Designing a small binder for an Asteraceae SHSP domain protein

An exposed protein strand poses a chemical problem: its backbone amides and carbonyls already bond to water, and a partner must replace those bonds while also accommodating the charged and nonpolar side chains nearby. Here the target is an SHSP (small heat shock protein) domain-containing protein from Asteraceae, and the binder has 64 residues.

Target sequence: MSGSPGTKSVEVKPSINLSGTAKDAKEAPPLGMVDIGESQRAYIFRVSLPGVCKPQCNVKLDVRVDGRVEIEGLVQDSEFLTNHASNKYKPKVQELAPPGNFNVSFNLPGRVDPRLVSPTFRNTGILEVVVMKHTLPTVQPVNPGTPVTTHF

Starting binder: VDEALFARSKPRFDRARRRAIEEGRPVIVEVPWRNAAGDRLRIRFILGADGTVIQQRLRIDYAN

Modelled complex:
């Protein structure tokens, strides 16, 4: 009788079960993967930055009027295998983003207004940014959902 | 929007914009900011010679 589906006794791989907030982390993509969306007046993008979490996050986001986006940051080494009460551990599975500097860059499909950039860093390690499309000159912004038009 | 922070940052931005126009060359200005989620940001604007923003560089600055 061969093994049954739905049990971890099929073997070959460790079985990993998720519950609670860990289910949200399971969907976290590898470091630097990007989604880009577009609406009539804005672009939205999100970037996977697992391991770049509050409070040790130091992320730089650069947005240029031609639509170029550059993101730089540092994934700090947690030393988790060697910094646990003087214990040293051997790695068995290492699928998280490695420590070190990273750069993620891409072009949005068109010109943007660099005054109108609204970043939000999600708890899931995702940086989400709304950027308004380039419009000059403008008397008054279209509302609602316009992130920063009235501030600068 | 943090209204008090904006009120302190806007004059710095406006002076830099005026300087870029008057001098006919790019100017960089950095202002502190806070988003709706309460994260501290440092925003660096690169203003072109016509006073328009051509680039924004921001740093998400948590706790340190």
């Amino acid at each position: 009788m061969s093994g049954s589906p739905g049990t971890k006794s099929v073997e070959v791989k460790p079985s990993i079960n998720l519950s609670g907030t860990a289910k949200d982390a399971k969907e976290a993509p590898p470091l630097g993967m990007v989604d880009i969306g577009e609406s009539q007046r804005a672009y939205i993008f999100r970037v996977s930055l697992p391991g770049v979490c509050k409070p040790q996050c130091n992320v730089k986001l650069d947005v240029r009027v031609d639509g170029r986006v550059e993101i730089e940051g540092l994934v700090q080494d947690s030393e988790f295998l060697t910094n646990h009460a003087s214990n040293k551990y051997k790695p068995k599975v290492q699928e998280l983003a490695p420590p070190g500097n990273f750069n993620v860059s891409f072009n949005l499909p068109g010109r943007v207004d660099p005054r109108l950039v609204s970043p939000t860093f999600r708890n899931t390690g995702i940086l989400e940014v709304v950027v308004m499309k380039h419009t000059l000159p403008t008397v008054q912004p279209v509302n609602p959902g316009t992130p920063v038009t009235t501030h600068f | 929007v943090d209204e008090a922070l904006f009120a302190r940052s806007k004059p710095r931005f406006d002076r830099a914009r005026r300087r870029a126009i008057e001098e006919g060359r790019p100017v960089i200005v950095e202002v502190p900011w806070r988003n709706a989620a309460g994260d501290r940001l440092r925003i660096r604007f690169i203003l072109g010679a016509d006073g328009t923003v051509i680039q924004q560089r921001l740093r998400i600055d948590y706790a340190n």

All structures and binding effects described here come from computation, not experiment. At the start, the binder's third strand pairs with the target backbone from Val59 to Val65, while its first helix and sheet gather around target Phe152. Each trial makes replacements in the reference, the best design so far, which changes only when a variant improves on it.

1. Q55R+Y62P is predicted to improve binding. On the third strand, Arg55 turns a hydrogen bond with target Asp62 into a salt bridge. In the following loop, Pro62 rests on target Pro55, whereas tyrosine met Lys54 and Cys57. Charge pairing or the ring contact could help, even though binder Asp39 loses its salt bridge to target Lys54. This becomes the reference.

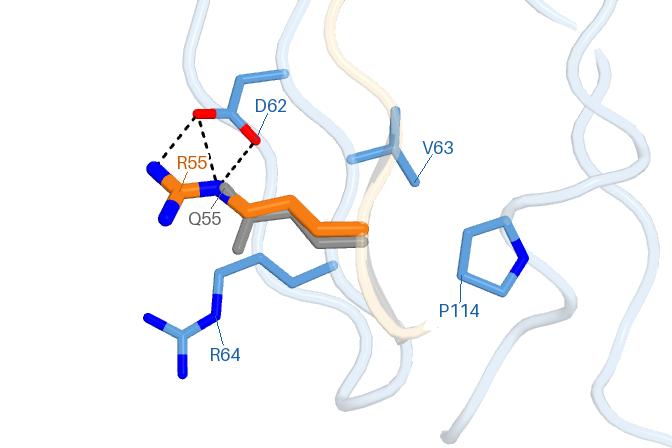
Q55R near target Asp62 and Arg64, with the old side chain gray, the new one orange and target residues blue. Throughout, dashed lines are the polar contacts of just the one model drawn; the description keeps to bonds found in a majority of the models.

2. V53I+L58I is predicted to bind worse. Loop residue 53 trades target Pro114 for Thr149. Ile58 keeps its backbone bond to target Leu61, but its side chain leaves that residue for Val117. Hydrophobicity is conserved, so shape may be the difficulty.

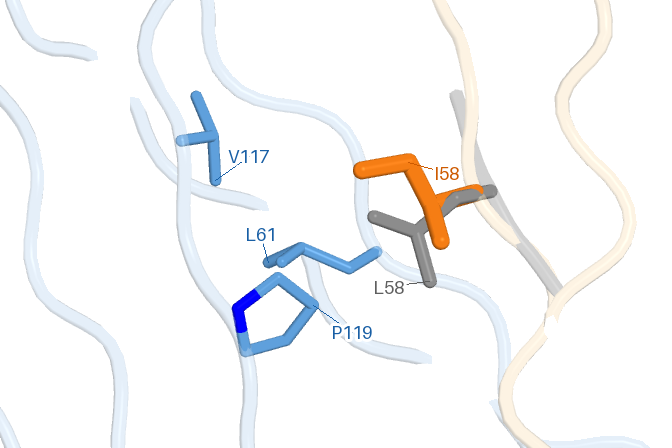
L58I beside target Leu61, Val117 and Pro119.

3. For F13M+L41F, the predicted effect is strongly negative. The helix loses an aromatic ring that lay against target Phe152, and the second strand gains one where Leu41 grazed target Pro119. No reliable binding arrangement emerges, leaving the cause open.

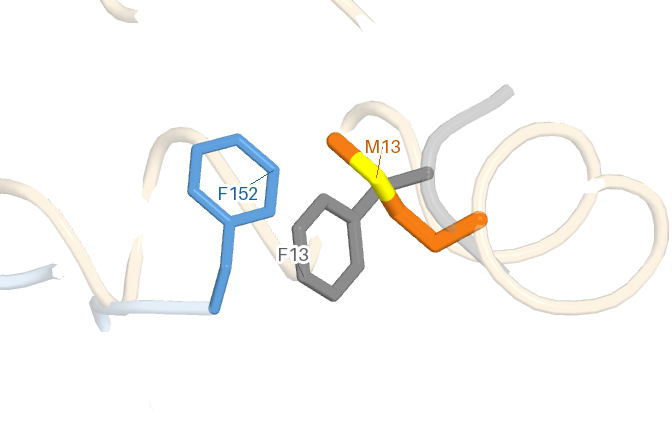
F13M overlaid on the earlier pose, beside target Phe152.

4. F6K+R55K is predicted to impair binding severely, and the variant cannot be placed with confidence. Lys55 retains the charge that paired with target Asp62. Lys6, however, puts a charge where phenylalanine covered target Thr149 through Phe152, a plausible but unisolated cost.

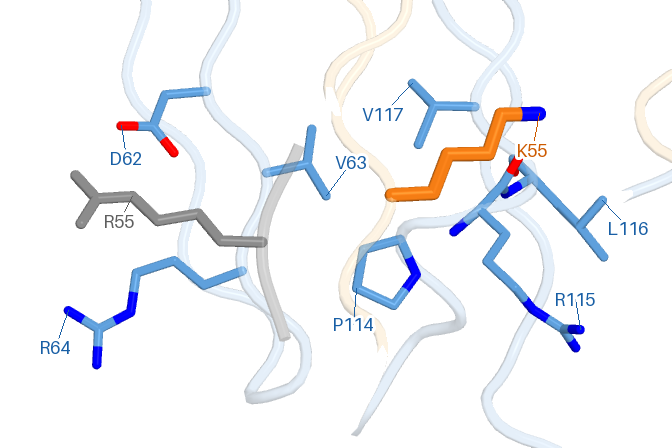
R55K overlaid on the earlier pose, near target Asp62 and Arg64.

5. N35V+L41E is predicted to bind much worse, with no dependable model of the complex. On the first strand, valine cannot make Asn35's side-chain hydrogen bond to the backbone of target Pro119. Glu41 brings charge toward the same nonpolar proline.

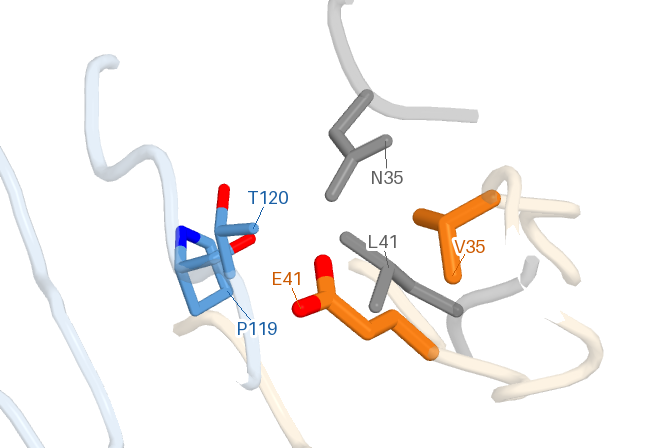
N35V+L41E overlaid on the earlier pose, near target Pro119 and Thr120.

6. L41R+I54T is predicted to weaken binding greatly, leaving the binder's placement uncertain. Ile54 bonded to target Val65 through its backbone, which threonine could also do. Both replacements remove nonpolar sheet residues, so the binder's own fold may suffer.

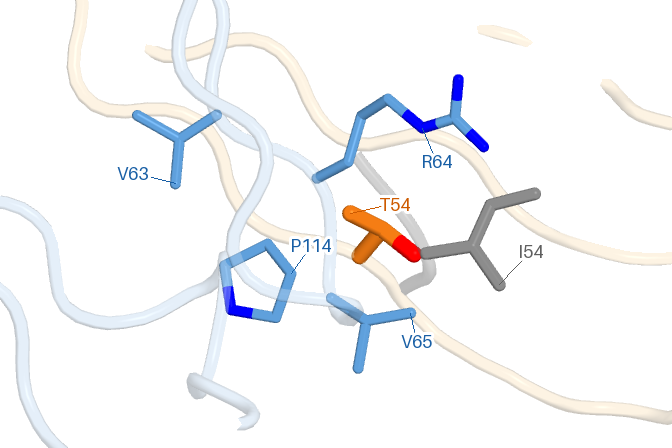
I54T overlaid on the earlier pose, near target Arg64, Val65 and Pro114.

7. F45I+R55K is predicted to impair binding. On the second strand, residue 45 leaves target Phe152 for Arg115. Lys55 still touches target Arg64 but loses the Asp62 salt bridge, so positive charge alone does not secure that pairing. New backbone bonds from binder Val1 to target Arg115 and Val117 evidently do not compensate.

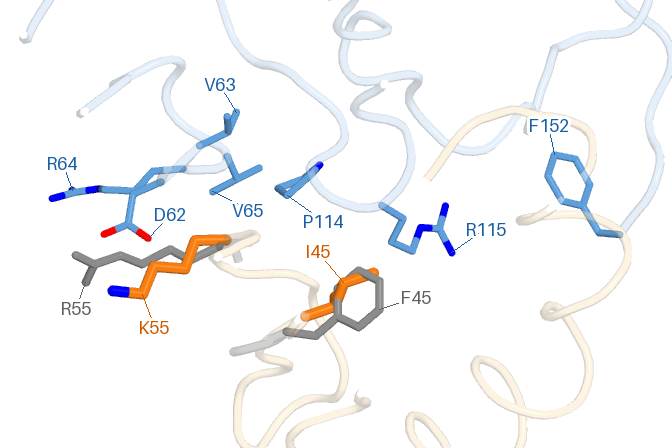
R55K+F45I among target Asp62, Arg64, Arg115 and Phe152.

8. The predicted effect of F6V+Q56R is sharply negative. Val6 touches target Arg115 instead of the tail ending in Phe152, and binder Ser9, Val31 and Trp33 also lose Phe152. Arg56 preserves strand pairing but shifts its side-chain hydrogen bond from the backbone of target Pro114 to that of Val117. Either change could be costly.

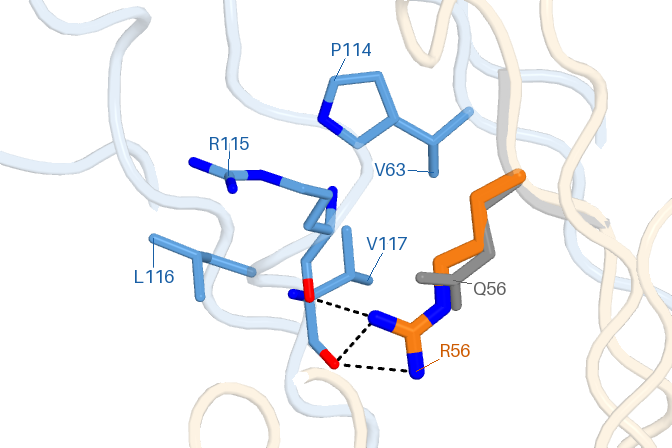
Q56R near target Val63, Pro114 and Val117.

9. R55A+I60L is predicted to bind far worse, and no trustworthy pose results. Ala55 cannot reach target Asp62, while Leu60 alters the branching of a third-strand side chain that met target Phe121. Their effects cannot be separated.

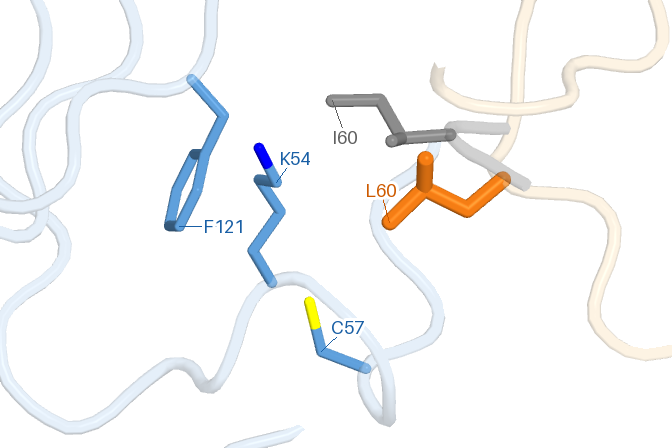
I60L near target Lys54, Cys57 and Phe121.

10. V53F+R55E is predicted to impair binding heavily. Phe53 adds bulk where valine fitted against target Pro114 and Arg115, and Glu55 brings an acid toward target Asp62. Crowding and repulsion are reasonable guesses, but there is no credible pose to check them against.

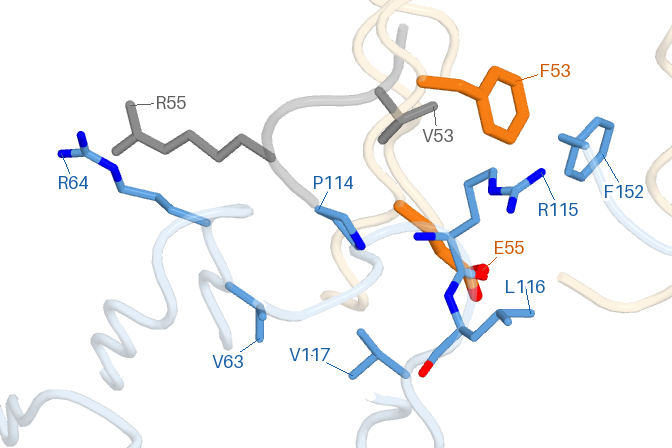
R55E+V53F overlaid on the earlier pose, near target Arg64, Pro114 and Arg115.

11. V1W+F6H is predicted to weaken binding. Trp1 reaches target Arg115, where valine had no lasting contact. The smaller, more polar His6 holds nothing steadily, and binder Ser9, Lys10 and Phe13 lose target Phe152, suggesting a looser helix interface.

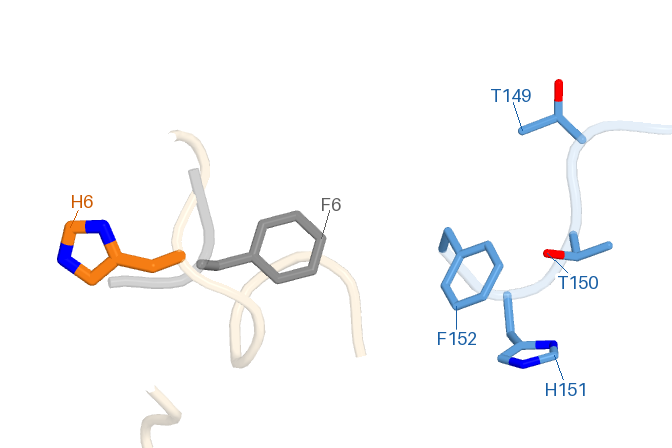
F6H beside target Thr149 through Phe152.

12. N35S+R55L is predicted to bind much worse, without a well-defined complex. Serine may be too short for Asn35's bond to target Pro119, and leucine offers no polar group to target Asp62.

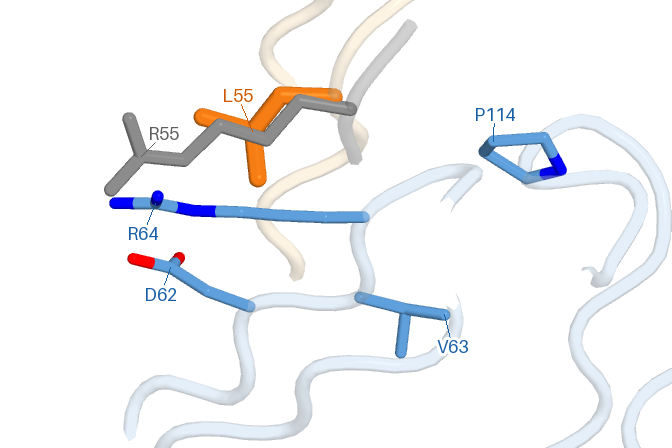
R55L near target Asp62 and Arg64.

13. N35Y+R55Q is predicted to leave binding about unchanged. Tyr35 gives up the bond to target Pro119, and Gln55 returns to hydrogen bonding with target Asp62. Neither the Asn35 bond nor the salt bridge therefore seems essential, which cautions against blaming earlier setbacks on their loss alone. The reference stands.

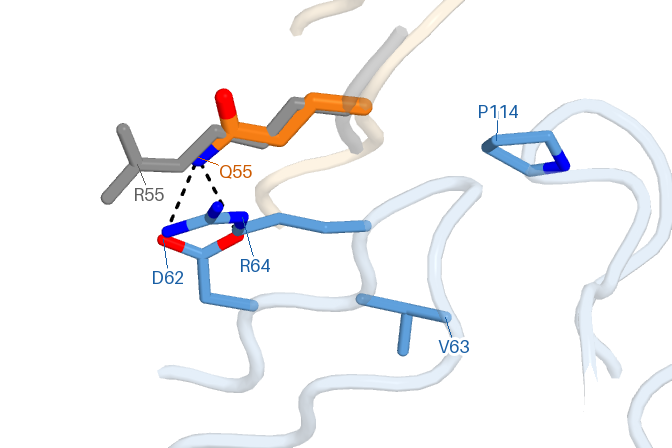
R55Q near target Asp62 and Arg64.

14. For I54N+R59G, the predicted effect is strongly negative, and the binding geometry is unresolved. Gly59 removes the side chain that hydrogen bonded to target Asn58. Asparagine and glycine also favor strands poorly, so they may destabilize the edge that pairs with the target.

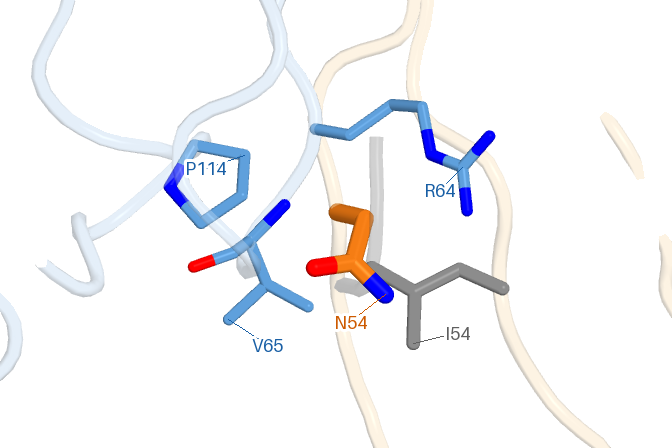
I54N overlaid on the earlier pose, near target Arg64, Val65 and Pro114.

15. N35Y+F45V is predicted to weaken binding greatly. The binder shifts, Tyr35 again lacks the bond to target Pro119, and Val45 loses phenylalanine's contact with target Phe152. Since Tyr35 is tolerated in trial 13, suspicion falls on Val45, although those variants also differ at position 55.

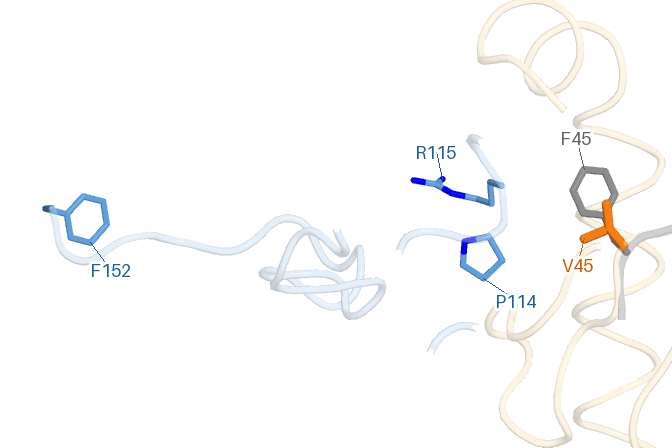
F45V near target Pro114, Arg115 and Phe152.

16. F13K+V53R is predicted to bind far worse, with no convincing placement. Lys13 replaces a ring beside target Phe152, and Arg53 brings positive charge toward target Pro114 and Arg115. Both charges plausibly disrupt nonpolar contacts.

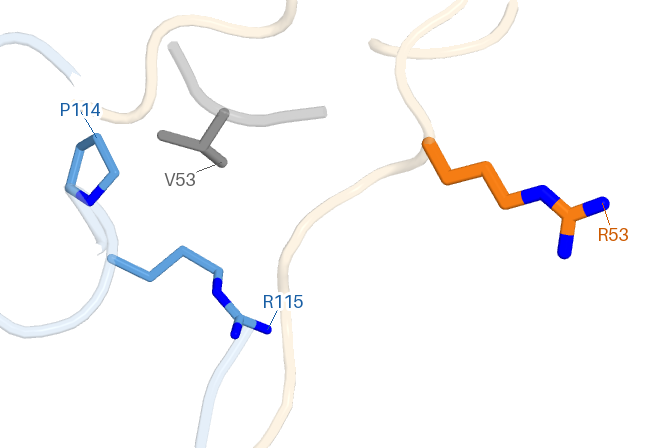
V53R overlaid on the earlier pose, beside target Pro114 and Arg115.

17. F6Y+D39Q is predicted to strengthen binding. On the second strand, Gln39 lies against target Phe121 and hydrogen bonds to its backbone, where aspartate had no steady partner. Tyr6 leaves the target's tail and only brushes Arg115, and several binder contacts with target Phe152 lapse. The longer, neutral Gln39 is the more evident explanation, though it is not tested alone. Both replacements enter the reference.

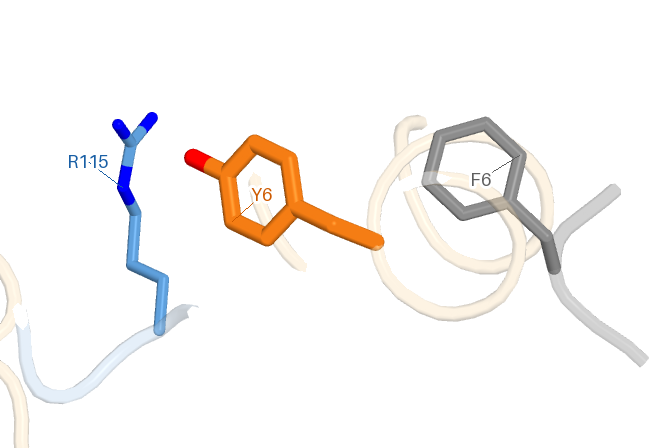
F6Y near target Arg115, with the old binder overlaid on the new pose.

18. I54V+R59Y is predicted to impair binding severely. Val54 keeps the backbone bond to target Val65, while Tyr59 trades arginine's hydrogen bond with target Asn58 for contact with Lys60. Some contacts with target Phe152 return, and the remaining changes do not readily explain so large a decline.

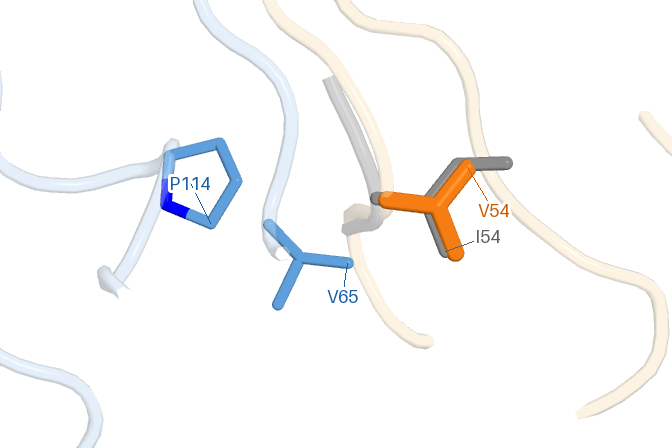
I54V beside target Val65 and Pro114.

19. T52E+Q56N is predicted to bind better. Loop residue Glu52 just reaches target Pro137, where threonine had no stable contact. The shorter Asn56 releases target Val117 but keeps the bonds to the Val63 and Pro114 backbones. Binder Ser9, Val31 and Trp33 regain target Phe152, perhaps reflecting a closer fit. This becomes the reference.

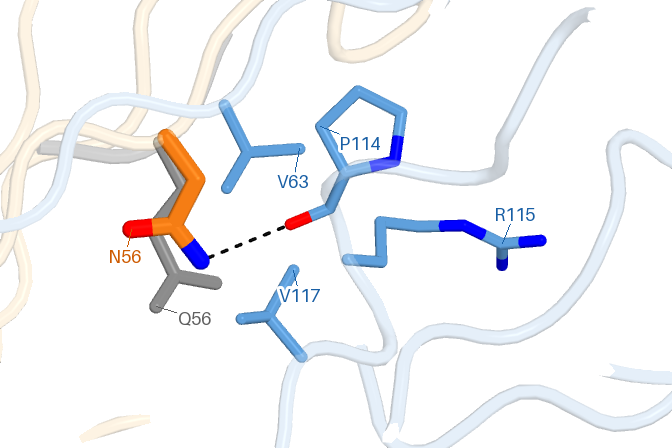
Q56N near target Val63, Pro114 and Val117.

The best design overall carries F6Y+D39Q+T52E+Q55R+Q56N+Y62P. It is predicted to bind far better than the start, with a confidently modelled interface in which Tyr6 hydrogen bonds to the backbone of target His151.

Final binder: VDEALYARSKPRFDRARRRAIEEGRPVIVEVPWRNAAGQRLRIRFILGADGEVIRNRLRIDPAN

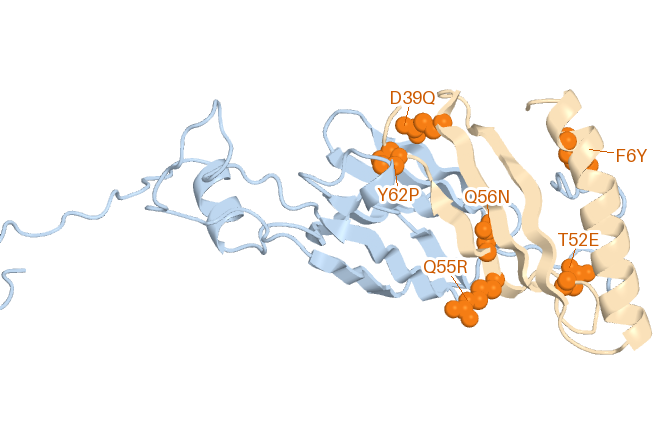
The final complex, with the target pale blue, the binder pale orange and side chains that differ from the start as orange spheres.

For this target, the predictions favor an intact binder strand, with positions 54, 56, 58 and 60 pairing with the backbones of target Val65, Val63, Leu61 and Val59. They favor keeping Ile54, Leu58 and Ile60, with arginine or glutamine at 55 facing target Asp62 and arginine at 59 reaching target Asn58. Neutral amides at binder 39 and 56 suit the exposed backbone at target Phe121 and Pro114. Binder Val53 and Leu41 supply compact nonpolar contacts, and Pro62 fits beside target Pro55.

Around target His151 and Phe152, the predictions favor aromatic binder residues: tyrosine or phenylalanine at 6, with Phe13, Trp33 and Phe45 retained. They argue against shrinking those rings, putting charge at binder 6, 13, 41 or 53, or placing poor strand formers in the pairing edge. Because every replacement is tried with a partner, these preferences remain inferences about each position.